Student: The target is halocyanin: MERRVFLRAAAPTAAVGLAGCIGSSTPTDYDVGMGAKEFRPETLEVTAGTTVTWLNTNKQGHSVTAYEDALPDGADYFASGGFDSEQAARDDWSDSSGGTMFEGQTFEHTFEVPGEYPYFCIPHERGGMAGTVVVTAETGTASETTTTN

The starting minibinder is: QLPKEVRDFLKRVSGMSKIEAVKALMELALEAAEDPDLREEMRKKFNRQKKEMEKEGEVSEELIRKVAMHIRQFYGLSLEEYEELVEIIKSQ

Co-folded model of the target and the binder:
């Protein structure tokens, strides 16, 4: 099991005094929004071990599909709908729009391997709906785990 | 409530047989697909499904739902709007 020091500086408790934070039963926390034929932000930088959440904030259906041949060596494939390959995702989409995230739906993936992870929305790929997750090693945590021998 | 393209489609299919309405729904989905490679892959699958409908002389609810799902995706239909579309086609 990983031995990580989870010492986060005590961020001031930003108790958003608005019902939105308290009522965490609606707007879903997310890292990447899916808007009108775009991912926002288009490029997201995270450290290895981060779980990224996509949310479709738009009425149109969208998908998240990794460009398989462009992923870092040893990286897990990801696609909304849970497909194991880019071709499987594309085939199911052409069959019945498989993998579509409708408004308010989310998709998550945990990124373990440092590198660049380009991805796209199947129905809007030619229109340029694509993004990238850039994953960096936790170099600032190289001394974090006091693995005593 | 329904998007204009879908409302206009429903006017066009009024009075069609169920098989002809599903073929028209397939054409609406193909028109909505902007990517020509995606459109061609959809067309190949639709052509196989059209042959099967014509051979059997009937349309399964499963096929109606698959084709309507493309419409839901492209035009941003809510679940309620999607189900309404499905029921209208089933009733042809």
């Amino acid at each position: 099991m990983e031995r990580r020091v989870f010492l986060r500086a005590a961020a001031p408790t930003a108790a958003v005094g608005l019902a939105g934070c308290i009522g965490s039963s609606t707007p879903t926390d997310y890292d990447v929004g899916m808007g009108a034929k775009e991912f926002r932000p288009e490029t997201l930088e995270v450290t290895a071990g981060t779980t990224v959440t996509w949310l479709n904030t738009n009425k149109q259906g969208h998908s998240v599909t990794a460009y398989e041949d462009a992923l870092p060596d040893g990286a897990d494939y990801f696609a909304s709908g849970g497909f194991d390959s880019e071709q499987a995702a594309r085939d199911d989409w052409s069959d019945s729009s498989g993998g579509t995230m409708f408004e308010g739906q989310t998709f998550e993936h945990t990124f373990e391997v440092p590198g660049e992870y380009p991805y796209f929305c199947i129905p809007h790929e030619r229109g340029g709906m694509a993004g990238t997750v850039v994953v960096t090693a936790e170099t600032g945590t190289a001394s974090e785990t006091t693995t005593t021998n | 409530q329904l998007p204009k393209e879908v409302r206009d489609f429903l006017k066009r299919v009024s009075g069609m047989s169920k098989i002809e309405a599903v073929k028209a729904l397939m054409e609406l989905a193909l028109e909505a697909a902007e990517d020509p490679d995606l459109r061609e892959e959809m067309r190949k699958k639709f052509n196989r499904q059209k042959k099967e409908m014509e051979k059997e002389g009937e349309v399964s609810e499963e096929l109606i739902r698959k084709v309507a799902m493309h419409i839901r995706q492209f035009y941003g239909l809510s679940l309620e709007e999607y189900e309404e579309l499905v029921e209208i086609i089933k009733s042809q």

Tutor: All structures and outcomes here are computed predictions, untested by experiment.

Student: How does E41->L + M69->H in the binder look for binding?

Tutor: Poor; predicted binding deteriorates. Position 41 only grazes target S94 either way. On binder helix 4, M69 lies against target S96 and F102, while histidine touches S97 and F102 and hydrogen bonds to the S96 backbone. The contacts don't explain the decline.

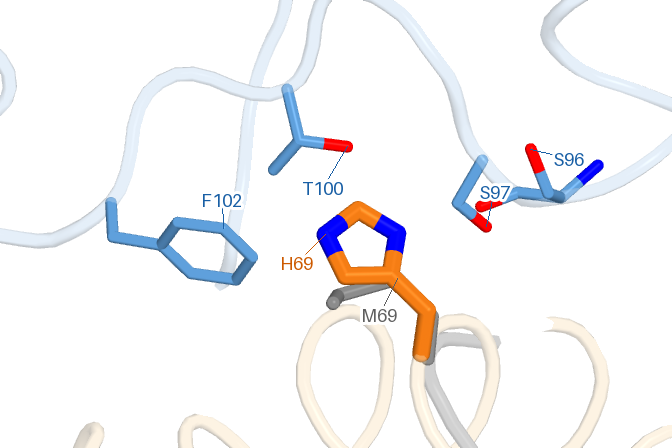
M69->H beside target S96, S97, T100 and F102, with the old side chain gray, the new one orange and target residues blue. Here and below, any dashes link polar atoms that lie close in one sampled model; the text follows the consensus of the predictions, so the two can differ.

Student: What consequence does E34->Y + K45->Y + R72->F have for binding?

Tutor: Predicted binding becomes far weaker, and the binder cannot be placed reliably. E34 originally forms a salt bridge with target K37, K45 hydrogen bonds to target S94, and R72 rests on target F102. Three charged side chains turn aromatic together, so none can be singled out.

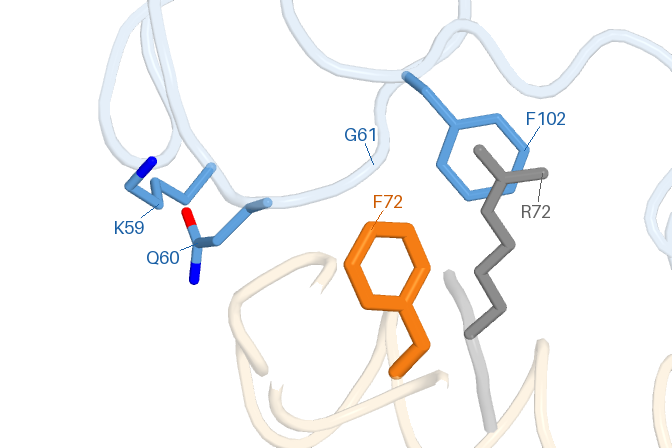
R72->F with target K59, Q60, G61 and F102.

Student: If P36->D + E41->K + K45->H were made, would binding suffer?

Tutor: Yes, it is predicted to suffer. Aspartate loses the contact of P36 with target R126, and histidine stays against target S94 and D95 but lacks the hydrogen bond from K45 to S94. K41 merely brushes the target. Either lost interaction could matter.

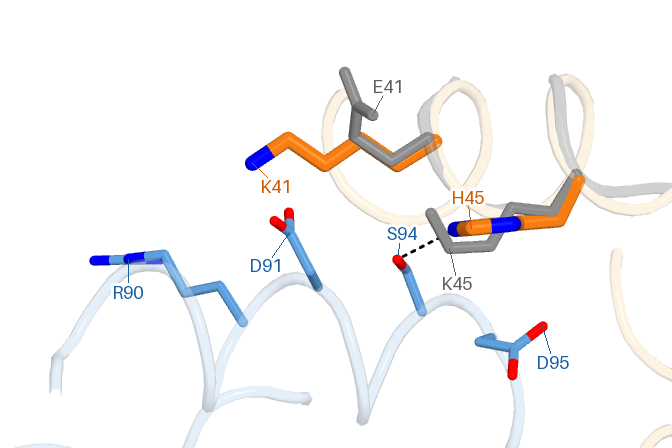
K45->H + E41->K with target R90, D91, S94 and D95.

Student: Would D35->W + K66->T be a gain or a loss?

Tutor: A large predicted loss. Tryptophan removes a negative charge near target E125 and lies on target R126 and G127, but binder P36 loses R126. Threonine keeps touching target S96 but gives up the salt bridge from K66 to target D95. Any relief of repulsion seems outweighed.

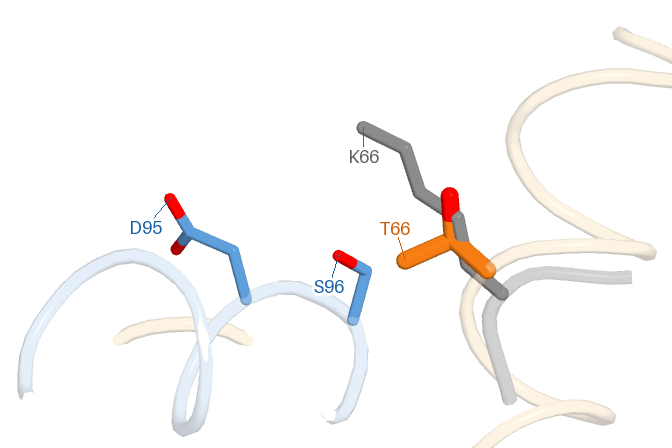
K66->T with target D95 and S96.

Student: Does E41->K + F74->L show enhanced affinity over the working design, still the starting sequence?

Tutor: No, predicted affinity is greatly diminished. F74 leans on target W93, and its backbone hydrogen bonds to target Q60; leucine does neither. Position 41 stays peripheral, so losing the aromatic contact is the likelier cause, though it is not isolated.

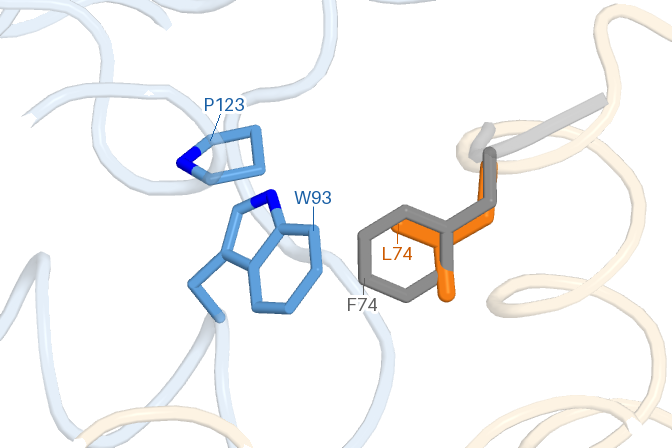
F74->L with target W93 and P123.

Student: How does M42->L + R72->M compare with the working design in affinity?

Tutor: It falls far short in the prediction. Position 42 still meets target S94, and position 72 still meets target F102, though without its charge. Binder M69 shifts from target S96 to S97, which binder Q73 stops touching. These small changes hardly explain so large a drop.

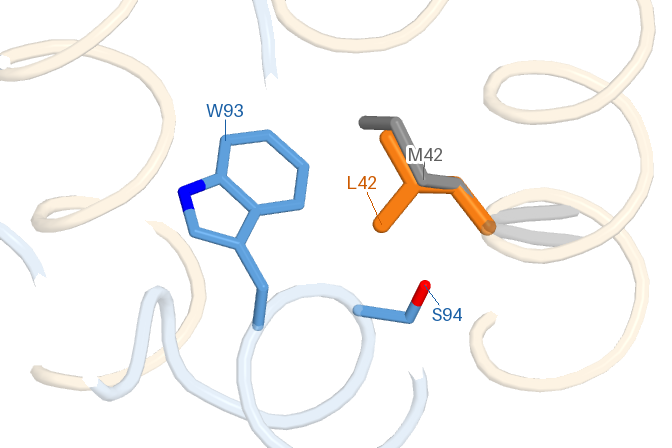
M42->L with target W93 and S94, the old binder laid onto the new pose.

Student: How does Q49->K + M69->R look for binding?

Tutor: Promising: predicted binding improves, and this becomes the working design. R69 lies along target S96 and S97, where methionine touches S96 and F102. K49, like glutamine, only skims target D95. Extra positive charge near that aspartate may help, but the credit cannot be divided.

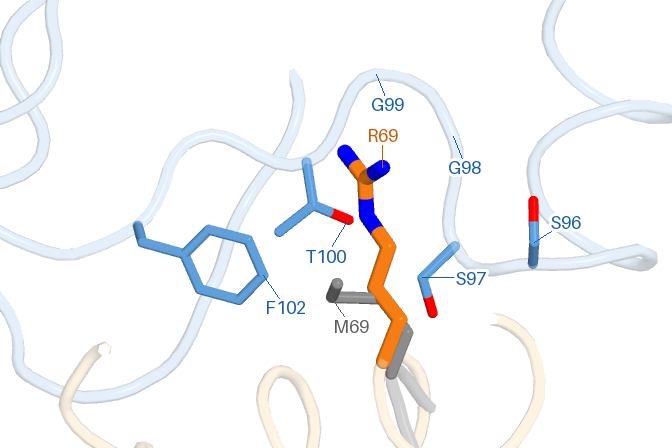
M69->R with target S96, S97, G98, G99, T100 and F102.

Student: What does R72->K + Q73->E do to binding?

Tutor: Modelled binding becomes much weaker. K72 retains target F102. Q73 hydrogen bonds to the backbone of target G61 and nestles among target W93, T100 and P123, whereas glutamate keeps only T100. This site probably tolerates a partly buried negative charge poorly, although the lysine may contribute.

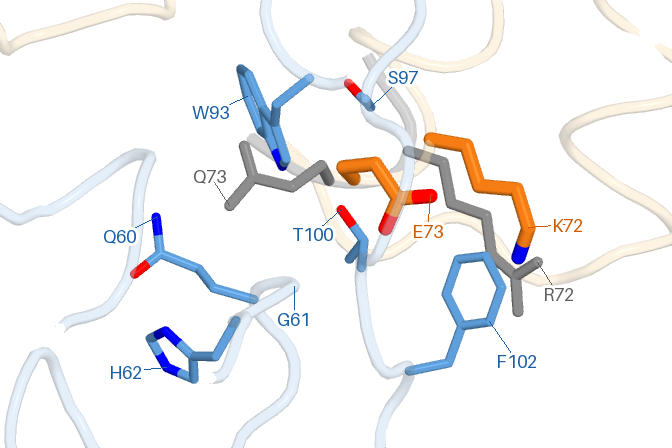
Q73->E + R72->K with target G61, W93, T100 and F102.

Student: Would binding suffer with H70->L?

Tutor: Yes, severely, by prediction. H70 sits against target W93, S94, S96 and S97, hydrogen bonding to S97 and to the backbone of S94 and D95. Leucine loses those bonds and the S94 contact. A branched aliphatic side chain, with neither polar atoms nor a flat ring, seems ill suited here.

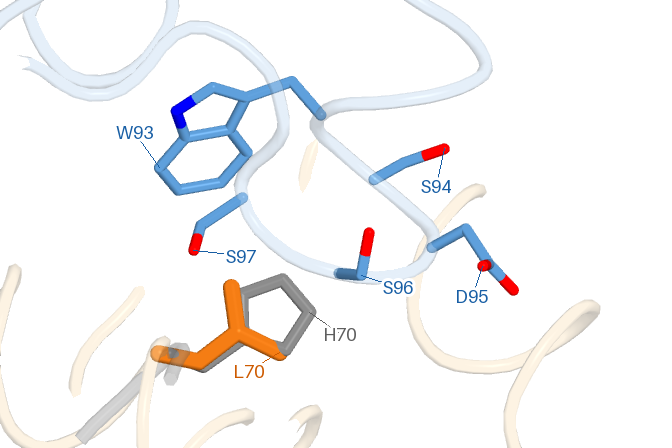
H70->L with target W93, S94, D95, S96 and S97.

Student: Would R72->W + Q73->Y be a gain or a loss?

Tutor: Neither; predicted binding is about the same, so the working design stays. W72 keeps target F102. Y73 occupies glutamine's place, losing the backbone-to-backbone bond with target G61 but adding a hydrogen bond to target H124. Binder K45 gains a salt bridge with target D91 as binder E34 loses its own, so the changes may cancel.

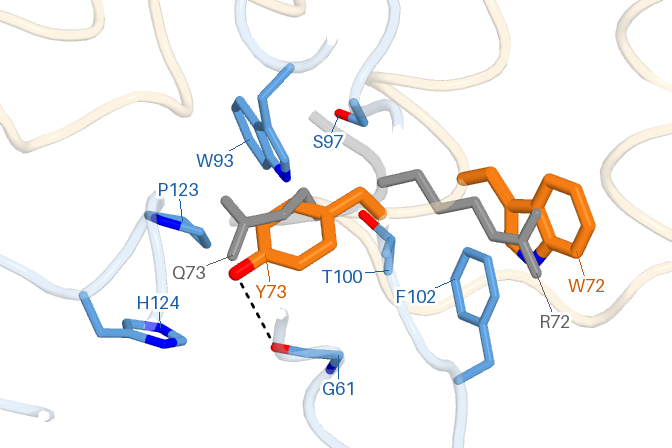
Q73->Y + R72->W with target G61, W93, F102, P123 and H124.

Student: Does L38->I + F74->P enhance affinity?

Tutor: No, expected affinity falls sharply, and no dependable binding arrangement emerges. L38 and F74 both touch target W93 in the working design, with L38 also meeting target S94 and P123. Proline could distort the end of helix 4, and isoleucine's branching could disturb the fit of helix 3.

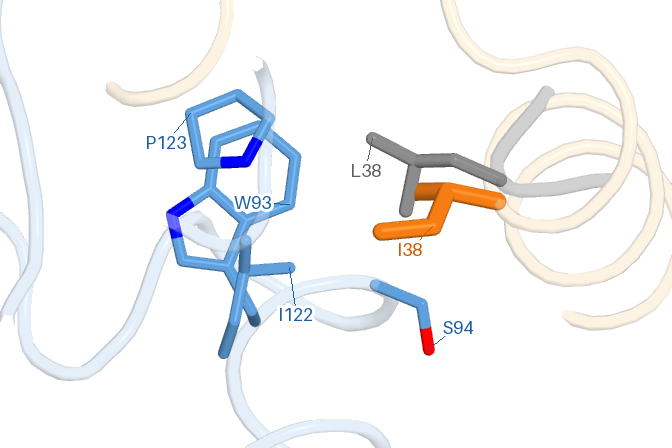
L38->I with target W93, S94, I122 and P123, the variant laid onto the earlier design's pose.

Student: How does H70->W + R72->F + F74->V compare with the working design?

Tutor: Its predicted affinity falls far short, and its placement is too uncertain to read new contacts. Tryptophan may be too bulky for the site of H70 beside target S94 and S97, and valine too short to reach target W93 as F74 does.

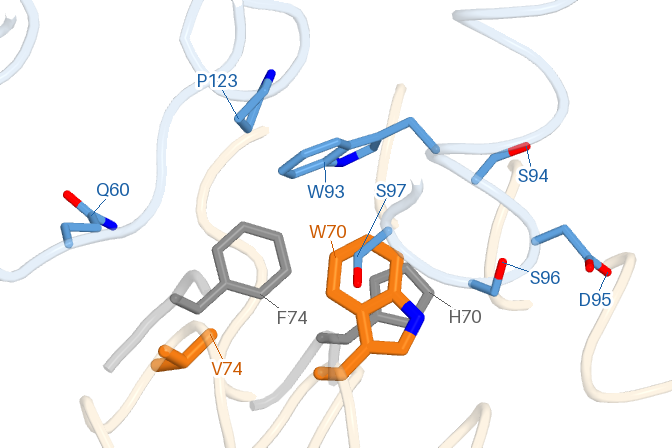
H70->W + F74->V with target Q60, W93, S94, S97 and P123.

Student: How does Q73->F look?

Tutor: Promising: computed binding improves, and F73 joins the working design. Phenylalanine gives up glutamine's hydrogen bonds to target G61 yet still contacts target G61, W93, T100 and P123, suggesting that nonpolar packing can stand in for them. Binder K45 also pairs with target D91, while the salt bridge from binder E34 to target K37 disappears.

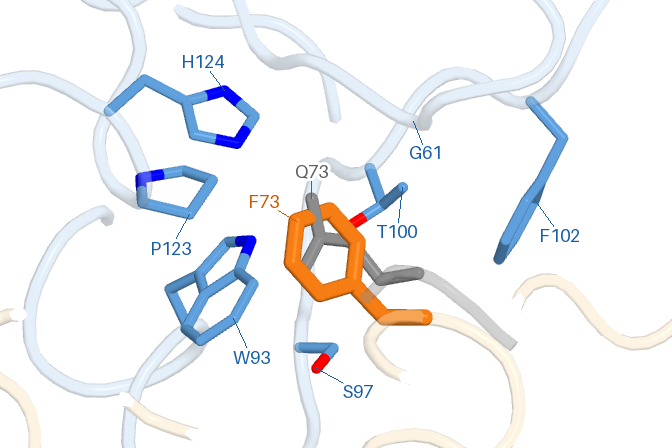
Q73->F with target G61, W93, T100 and P123.

Student: What consequence does A21->S + H70->F + F73->A have?

Tutor: Predicted binding becomes stronger, and all three replacements carry forward. Position 21 makes no stable target contact. F70 covers target W93 through S97 without histidine's hydrogen bonds; given leucine's result, a modest flat ring may be what fits. A73 surrenders phenylalanine's packing but restores the backbone bond to target G61. Binder E34 regains its salt bridge, while K45 and K66 lose theirs. No single replacement can claim the gain.

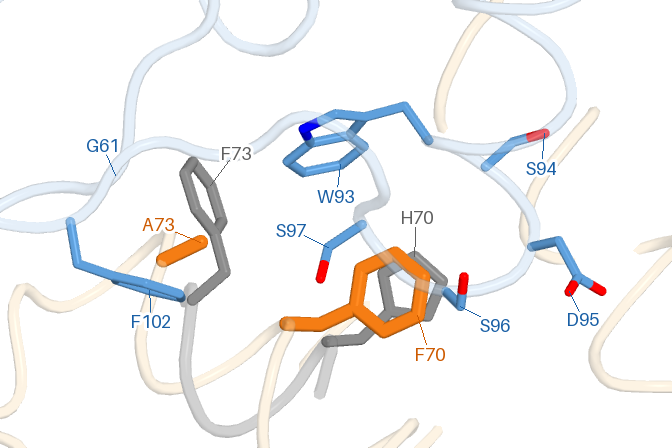
H70->F + F73->A with target G61, W93, S94, D95, S96 and S97.

Student: If P36->E were made, would binding suffer?

Tutor: No, it is expected to hold steady, and the working design keeps proline. P36 rests against target R126, whereas glutamate scarcely reaches it. Despite the opposite charges, no salt bridge appears.

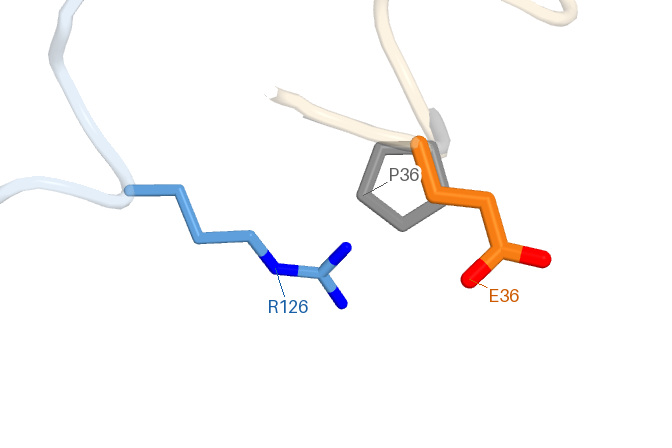
P36->E with target R126.

Student: Is A73->S a gain or a loss?

Tutor: Neither, in the prediction, so alanine stays. Both residues bond backbone to backbone with target G61, which needs no help from a hydroxyl. Elsewhere, binder K66 regains its salt bridge with target D95, and binder R69 loses a hydrogen bond to target S97.

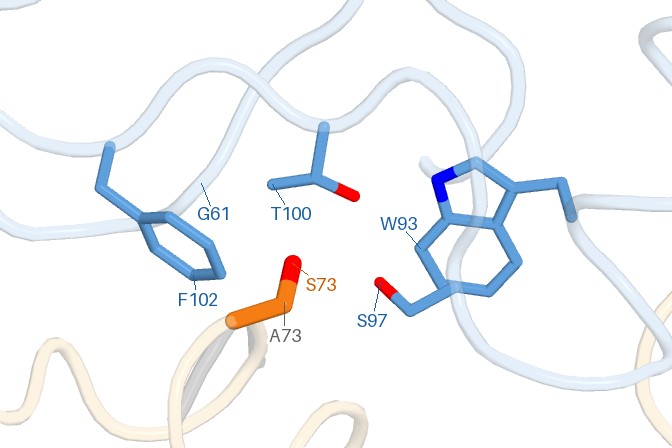
A73->S with target G61, W93, S97, T100 and F102.

Student: Does D37->E + R69->M + F70->H show enhanced affinity?

Tutor: No, predicted affinity is comparable, and the variant is not kept. Position 37 has no lasting target contact. Methionine loses arginine's hydrogen bonds to target S96 and S97, but histidine bonds to target S94, D95 and S97, and binder K66 pairs with D95 again. These may offset one another, which cautions against treating R69 or F70 as essential.

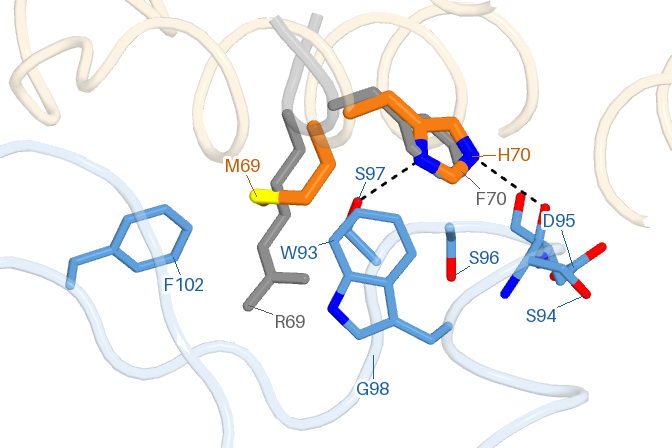
F70->H + R69->M with target W93, S94, D95, S96, S97 and F102.

Student: How does K66->L + R72->Q + G76->R compare in affinity?

Tutor: It is predicted to fall far below the working design, with no trustworthy placement. It replaces K66, which touches target S96, and R72, which touches target F102. It also puts a large positive side chain where a loop glycine skirts target K59 and Q60, possibly causing crowding or repulsion.

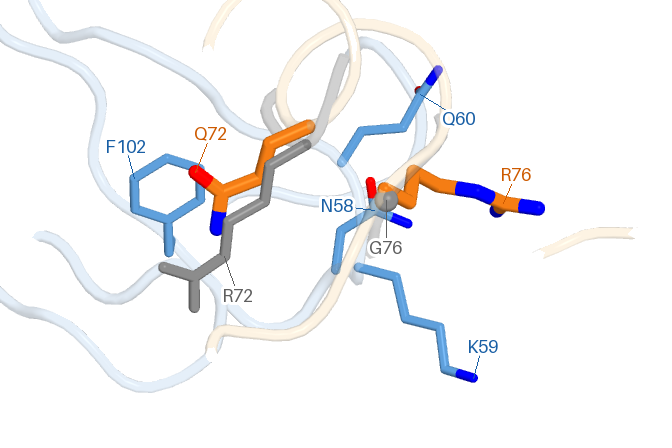
G76->R + R72->Q with target N58, K59, Q60 and F102, the variant laid onto the earlier design's pose.

Student: Which design is best overall?

Tutor: The one carrying A21->S + Q49->K + M69->R + H70->F + Q73->A, predicted to bind far better than the start: QLPKEVRDFLKRVSGMSKIESVKALMELALEAAEDPDLREEMRKKFNRKKKEMEKEGEVSEELIRKVARFIRAFYGLSLEEYEELVEIIKSQ

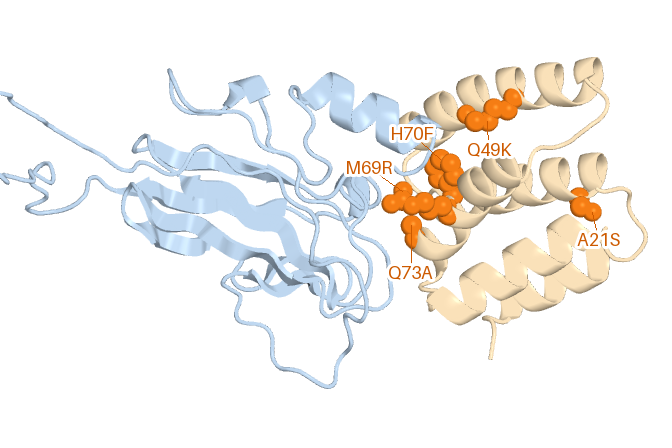
The final complex, with the target pale blue, the binder pale orange and side chains that differ from the start as orange spheres.

Student: What does this target want from a binder?

Tutor: The predictions favor helices 3 and 4 gathered around target W93 through S97. Binder position 70 suits phenylalanine or histidine, while L38 and F74 supply nonpolar contact with target W93. Position 73 accepts glutamine, an aromatic ring, or a small residue whose backbone bonds to target G61. Arginine or methionine serves at 69. Around this core in the final model, binder E34 and K49 form salt bridges with target K37 and D95 respectively, K45 hydrogen bonds to target S94, and R72 lies on target F102.

The clearest thing to avoid is leucine at 70. The predictions also disfavor variants with glutamate at 73, without the ring at 74, or without the lysines at 45 or 66, though those replacements always come with others.